Mutating an antibody Fv against a YCII-related protein

The surface covered by this antibody belonged to a YCII-related domain-containing protein from Pseudomonadota. It spanned helices, strands and connecting loops, and it mixed aromatic and aliphatic side chains with polar and charged ones. All structures were computed, and each gain, loss or preservation of binding was likewise judged by calculation rather than measured.

Target sequence: MQFLCACYYDLDAFARFQPEDFKKLGEICAPHDARLKASGKVSLIGSLSLPNDFRTLRAQKNGAVTDEPGPYEQTRQPFGAFFIVEAENMDEAVRIARLHPGTHLGDMMAGGIEIRPIESLERL

Starting Fv: VH: EVQLVQSGAEVKKPGESLKISCKGSGYTKTLSWIGWVRQMPGKGLEWMGIITSYDGKARYSPSFQGQVTISADKSITTAYLQWSSLKASDTAMYYCARRIREYDEILLHWGQGTLVTVSS VL: DIVMTQTPLSSPVTLGQPASISCRSSQSVQSALFVIKIYWLQQRPGQPPRLLIYEISKRHSGVPDRFSGSGAGTDFTLKISRVEAEDVGVYYCMQELFGHITFGGGTKVEIK

Binder residues carry the prefix HC (heavy chain) or LC (light chain), and all others belong to the target. Numbering is sequential along each chain. In the starting model, the first and third complementarity-determining regions (CDRs) of the LC met target residues including Tyr9, Phe14, Phe22, Cys29 and Ser47, while the HC loops lay against Asn52, Asp53 and Arg76. Each step was compared with the parent sequence, meaning the best design up to that point.

1. The binder bearing HC Tyr54Gln, LC Gln27Tyr and LC Phe34Trp was predicted to stick to the target less well than the parent sequence. In CDR2, HC Tyr54 had rested against Leu11 and Asn52, whereas glutamine touched Pro51. In CDR1, LC Tyr27 reached Lys23 where glutamine had only grazed the surface, and LC Trp34 kept the contacts of phenylalanine. Losing the HC ring may have been costly, but the effects could not be separated, and all three mutations were discarded.

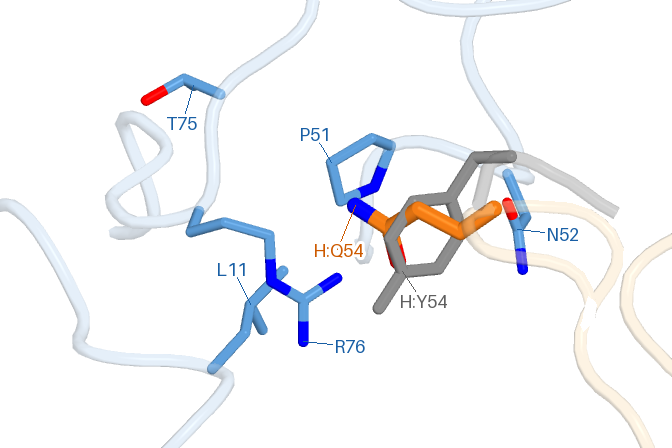
HC Tyr54Gln, with the old side chain in gray, the new one in orange, and target residues including Leu11, Pro51 and Asn52 in blue. In every panel, a dashed line is a polar contact in that particular model; a bond that most other predictions lack is treated as absent in the text.

2. Introduced into this binder, LC Val35Thr was a predicted improvement for binding. Valine in CDR1 had simply leaned on Ser47, in a target strand. Threonine hydrogen-bonded to it through both backbone and side chain, although LC Ser31 lost its own backbone bond there. A hydroxyl on a side chain of nearly the same shape probably suited the polar serine better. The mutation entered the parent sequence.

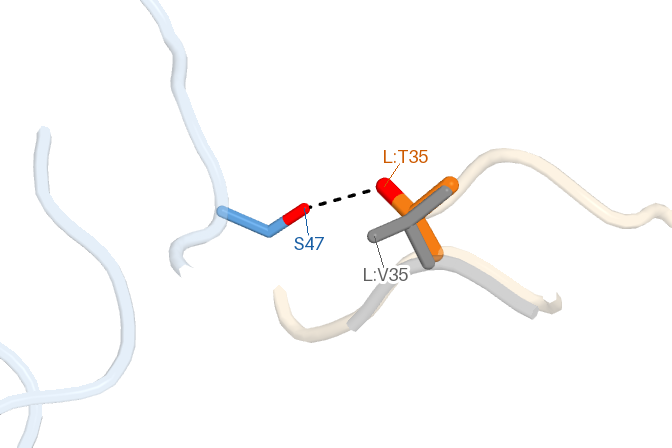
LC Val35Thr beside target Ser47.

3. LC Phe98Tyr destabilized the modelled complex. The CDR3 phenylalanine had nestled against Tyr9, Phe14 and Phe17. Tyrosine contacted Tyr9, Leu11, Phe14 and Leu50 and formed hydrogen bonds to Tyr9 and the Leu48 backbone. Burying a hydroxyl means stripping water from it, and the new bonds may not have repaid that cost or the shifts elsewhere, such as HC Tyr54 leaving Leu11. Phenylalanine was retained.

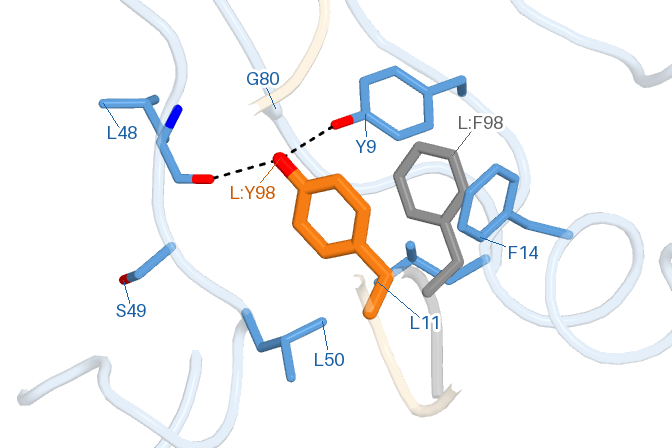
LC Phe98Tyr among target Tyr9, Leu11, Phe14, Leu48 and Leu50.

4. The binder was altered by LC Phe34Tyr, and its predicted grip stayed about as it was. Either ring lay against the helical residues Leu25 and Cys29, so the added hydroxyl appeared to be tolerated without contributing. The parent sequence was unchanged.

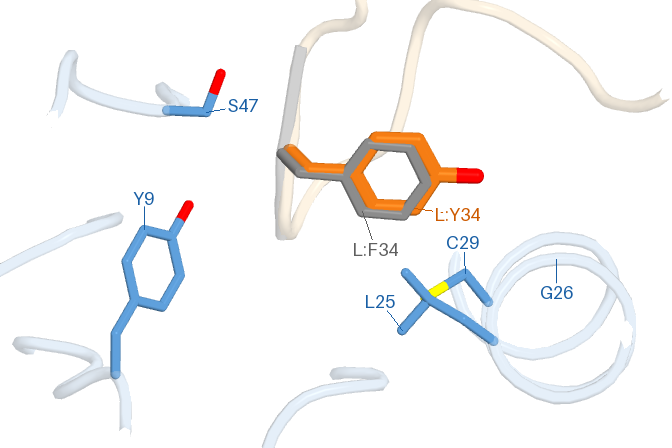
LC Phe34Tyr near target Leu25, Gly26 and Cys29.

5. The binder bearing HC Lys29Asp was expected to hold the target about as well as the parent sequence. The CDR1 lysine had touched Pro69 but sat near the similarly charged Arg55, with which aspartate formed a salt bridge. Loss of the Pro69 contact, and of the hydrogen bond from HC Ser32 to Asp53, may have offset the better charge pairing. The mutation was not kept.

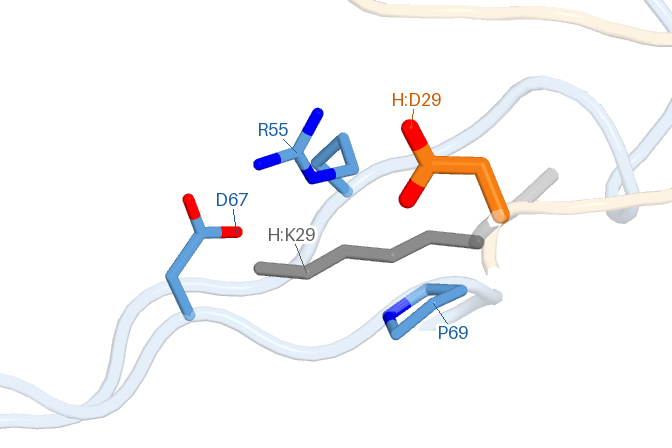
HC Lys29Asp with target Arg55, Asp67 and Pro69.

6. Introduced together, HC Arg59Phe, LC Gln27Leu and LC Ser31Val were neutral for computed binding. HC Phe59 kept contact with Ala15, added Phe14 and removed a positive charge near Arg76. LC Leu27, like glutamine, scarcely reached the target. LC Val31 replaced a hydrogen bond to Asp33 with simple contact, and neighboring LC Ala32 lost its backbone bond to target His100. Gains and losses may have cancelled, and none of the mutations was adopted.

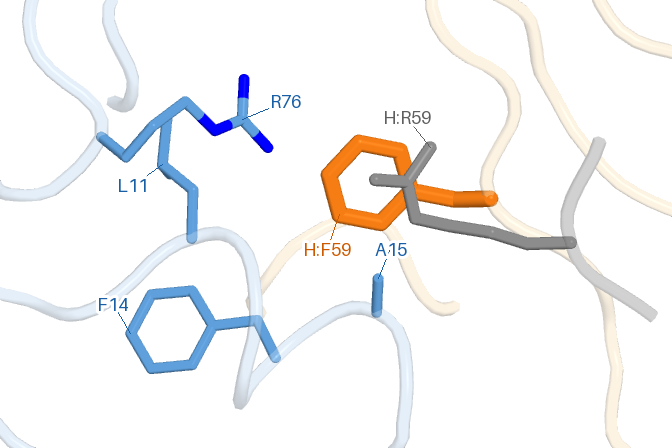
HC Arg59Phe with target Phe14, Ala15 and Arg76.

7. LC Phe98Val was predicted to destabilize the complex. Valine touched Phe14 and Leu50 but no longer reached Tyr9 or Phe17. Hydrogen bonds from the LC Thr35 backbone to Ser47 and from LC His100 to the Phe14 backbone also disappeared. A short, branched side chain seemed unable to fill the space of the ring, and it was rejected.

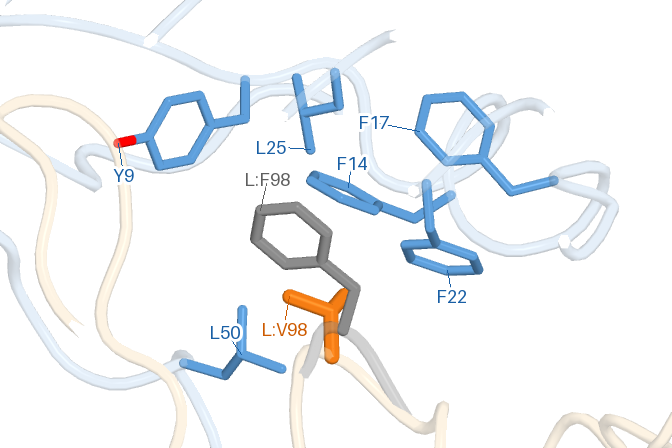
LC Phe98Val among target Tyr9, Phe14, Phe17 and Leu50.

8. The binder was altered by LC Phe98Met, which loosened its modelled grip. Methionine reached Tyr9, Phe14 and Leu50, but both this position and LC His100 lost contact with Phe17. Taken with tyrosine and valine, the result suggested that this aromatic patch preferred a flat, wholly nonpolar ring. The parent sequence kept phenylalanine.

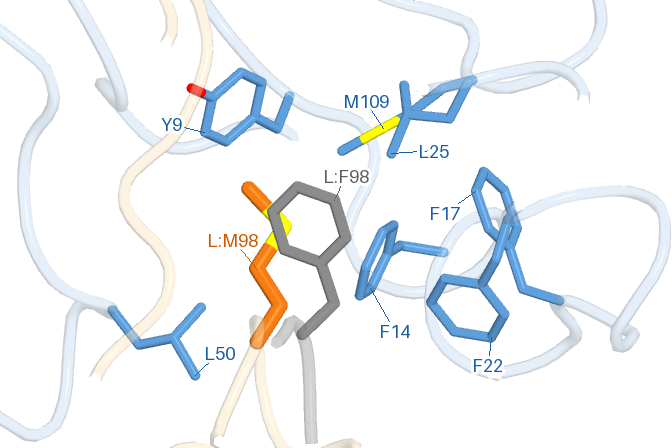
LC Phe98Met among target Tyr9, Phe14, Phe17 and Leu50.

9. The binder bearing LC Ala32Asn was computed to stick less well than the parent sequence. Alanine had fitted against target His100 and Pro101 while its backbone bonded to Asp33 and His100. Asparagine preserved those bonds, added hydrogen bonds to Asp33 and touched Ile45, but gave up the packing against target His100. The contacts did not readily explain the decline, though a larger polar group may have been costly to bury. Alanine stayed.

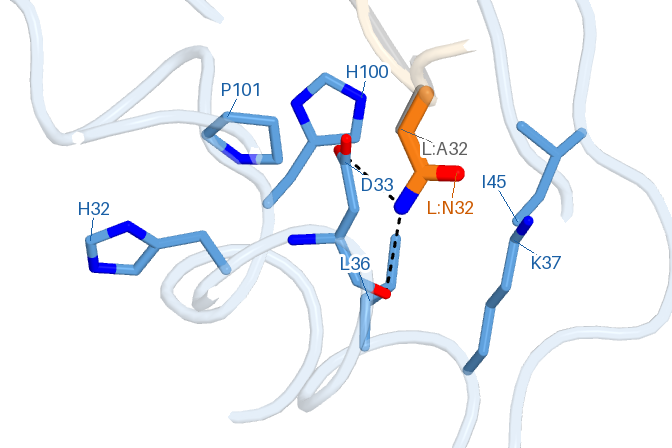
LC Ala32Asn with target Asp33, Ile45, His100 and Pro101.

10. Introduced into the parent sequence, HC Arg101Gln was a neutral change for predicted binding. The CDR3 arginine had lain against Asp53, which glutamine only brushed. That contact apparently contributed little, and with nothing gained the mutation was set aside.

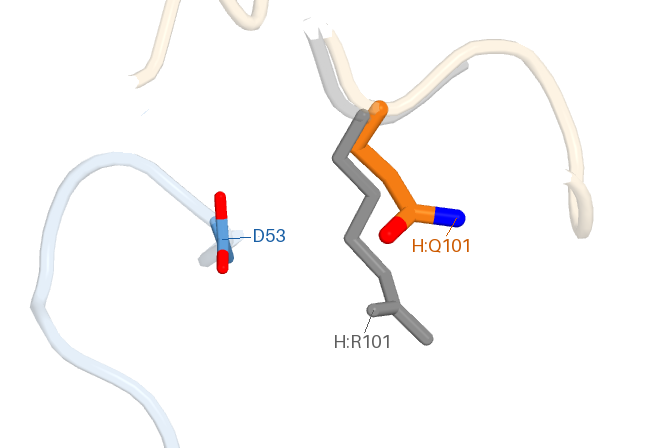
HC Arg101Gln beside target Asp53.

11. LC Leu33Phe stabilized the computed complex. The CDR1 leucine had contacted target Tyr9, Cys29, His100 and Leu105. Phenylalanine kept the backbone hydrogen bond to Tyr9 and all of those neighbors except His100, and extended to Cys7, Phe14, Leu25, Pro101, Gly102 and Met109. These residues outlined a largely hydrophobic pocket that leucine had probably underfilled. Elsewhere, HC Lys29 gained contact with Asp67 and HC Ser32 with Asn52. This variant became the parent sequence.

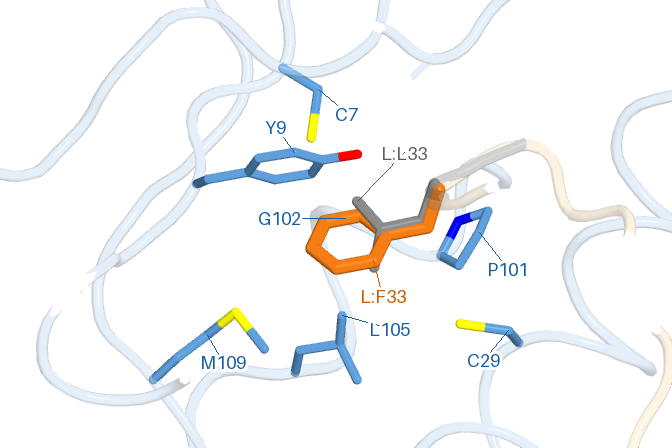
LC Leu33Phe among target Cys7, Tyr9, Cys29, Pro101, Leu105 and Met109.

12. The binder was altered by LC His100Tyr, leaving its expected grip much as it was. In CDR3, histidine had hydrogen-bonded to the Phe14 backbone and rested on Phe22. Tyrosine lost the bond but covered Pro19 as well as Phe22. With other contacts shifting in both directions, the exchange seemed even, and it was not carried into the parent sequence.

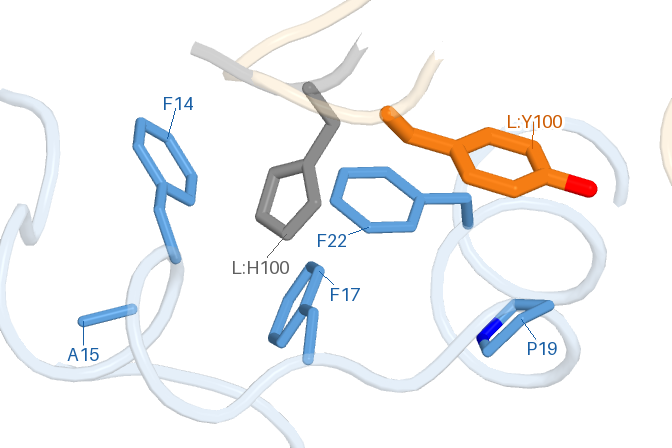
LC His100Tyr near target Phe14, Pro19 and Phe22.

13. The binder bearing LC Phe34Tyr, LC Gly99Tyr and LC His100Tyr was predicted to stick better than the parent sequence. LC Tyr34 remained against Leu25 and Cys29, and LC Tyr100 kept Phe22 while losing the bond to Phe14. LC Tyr99 settled onto Leu50, which glycine had hardly reached. Elsewhere, LC Asp1 formed a backbone hydrogen bond with Pro19 and HC Leu31 met Asn52 and Pro69, while HC Lys29 left Asp67 and Pro69. Covering Leu50 was a plausible source of the gain, since the other two mutations had been neutral singly, but LC Gly99Tyr was never tested alone and the combination may have mattered. All three were carried forward.

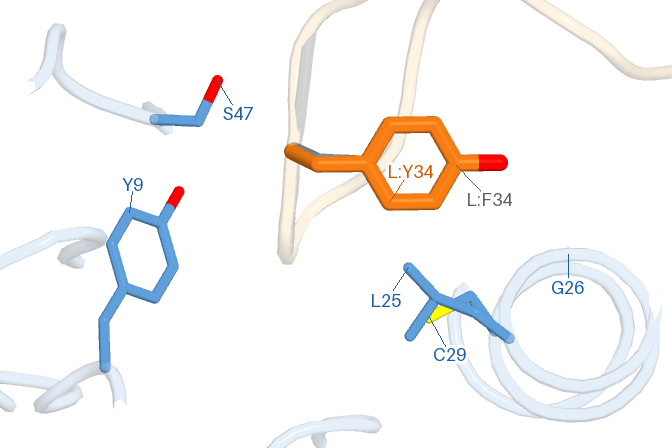
LC Phe34Tyr with target Tyr9, Leu25, Cys29 and Ser47.

14. Introduced into this binder, LC Tyr100Leu was a setback for modelled binding. Leucine still touched Phe22, as tyrosine had, but backbone hydrogen bonds from LC Asp1 to Pro19 and from LC Thr35 to Ser47 were lost. A flat ring, whether histidine or tyrosine, may have seated the LC better than a branched chain did. Tyrosine was retained.

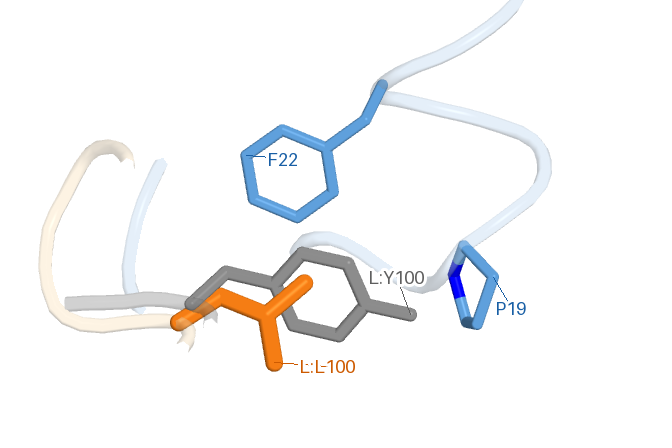
LC Tyr100Leu beside target Pro19 and Phe22.

15. HC Arg59Tyr left the predicted stability of the complex essentially unchanged. Tyrosine stayed against Ala15 and replaced the like-charge approach to Arg76 with a hydrogen bond. The HC gained other contacts, but LC Phe33 lost Phe14 and LC Phe98 lost Phe22. As at HC position 29, relieving an apparent repulsion brought no net benefit, and arginine remained.

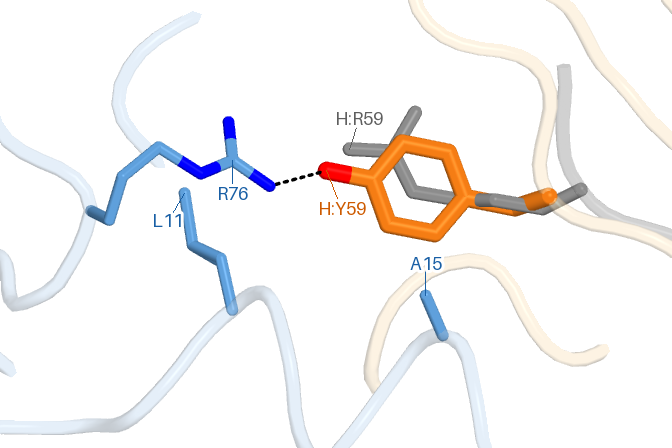
HC Arg59Tyr with target Leu11, Ala15 and Arg76.

16. The binder was altered by HC Ser53Thr, LC Ala32Arg and LC Phe98Asp, and its predicted grip was greatly loosened. No reliable placement on the target emerged, so the new contacts were unknown. In the parent sequence, HC Ser53 had only skimmed Asn52, LC Ala32 had sat against target His100 and Pro101, and LC Phe98 had lain among Tyr9, Phe14, Phe22, Leu25 and Leu50. A bulky arginine in a small space and a carboxylate in a hydrophobic patch were both likely liabilities, though neither was isolated. The set was discarded.

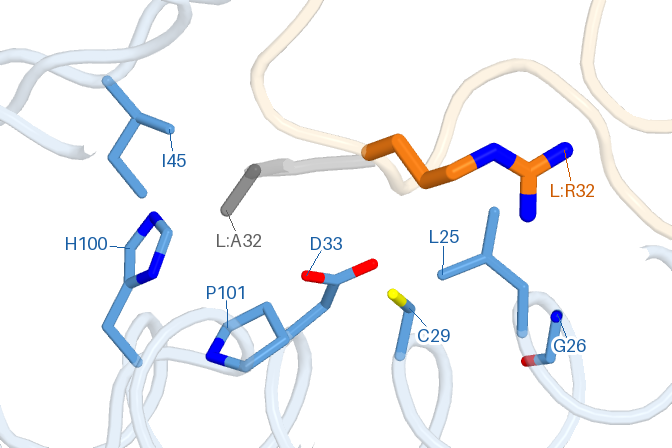
LC Ala32Arg, laid onto the pose of the parent sequence, with target Cys29, Asp33, Ile45, His100 and Pro101.

17. The binder bearing LC Phe33Leu was computed to stick far less well than the parent sequence. Leucine contacted only target Tyr9, Cys29 and His100, giving up most of the pocket and the backbone bond to Tyr9. Even the salt bridge from HC Asp55 to Arg76 was lost. This reversal of step 11 supported the inference that the ring anchored the interface, and phenylalanine was kept.

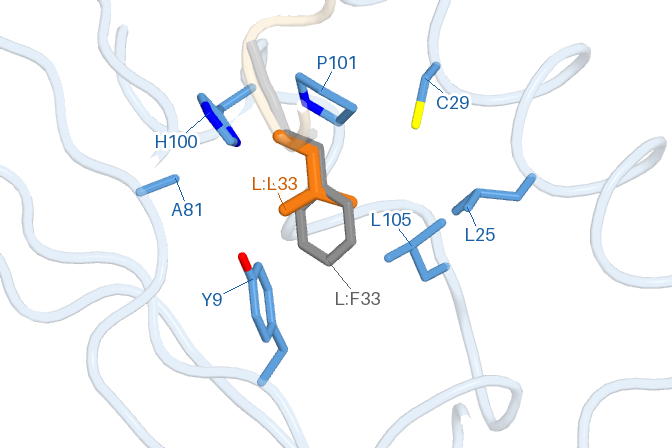
LC Phe33Leu among target Tyr9, Leu25, Cys29, His100 and Leu105.

The best design was the one from step 13, which carried LC Leu33Phe, LC Phe34Tyr, LC Val35Thr, LC Gly99Tyr and LC His100Tyr with an unchanged HC. It was predicted to bind far better than the starting Fv, and its interface was modelled with confidence.

Final Fv: VH: EVQLVQSGAEVKKPGESLKISCKGSGYTKTLSWIGWVRQMPGKGLEWMGIITSYDGKARYSPSFQGQVTISADKSITTAYLQWSSLKASDTAMYYCARRIREYDEILLHWGQGTLVTVSS VL: DIVMTQTPLSSPVTLGQPASISCRSSQSVQSAFYTIKIYWLQQRPGQPPRLLIYEISKRHSGVPDRFSGSGAGTDFTLKISRVEAEDVGVYYCMQELFYYITFGGGTKVEIK

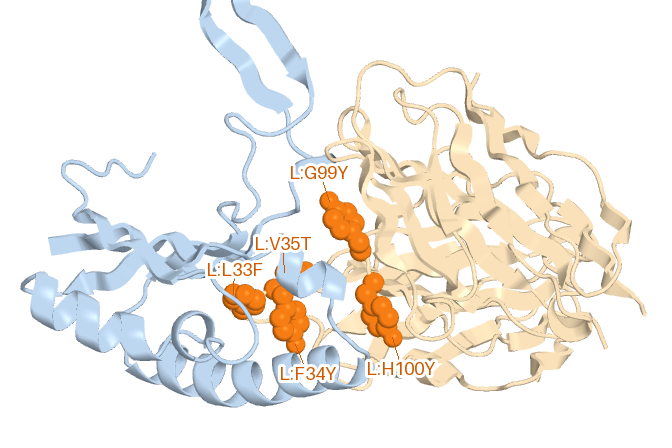
The whole final complex, with the target in pale blue, the binder in pale orange, and side chains that differ from the start as orange spheres.

Against this target, the predictions favored phenylalanine anchors at LC 33, in the pocket around Tyr9, Cys29 and Leu105, and at LC 98, against Tyr9 and Phe14. Around them they favored a small alanine at LC 32 and a threonine at LC 35 to hydrogen-bond with Ser47. Tyrosines at LC 34, 99 and 100 were favored as a group, covering Leu25, Leu50 and Phe22. The HC supplied a more polar flank, with HC Tyr54 against Asn52 and salt bridges from HC Asp55 to Arg76 and from HC Arg99 to Asp53, although the changes of charge tried at HC 29, 59 and 101 made little difference. The predictions disfavored leucine at LC 33 or 100, a larger polar residue at LC 32, and every replacement tried at LC 98. Extra hydrogen bonds did not by themselves improve predicted binding where they brought polar groups into nonpolar surroundings.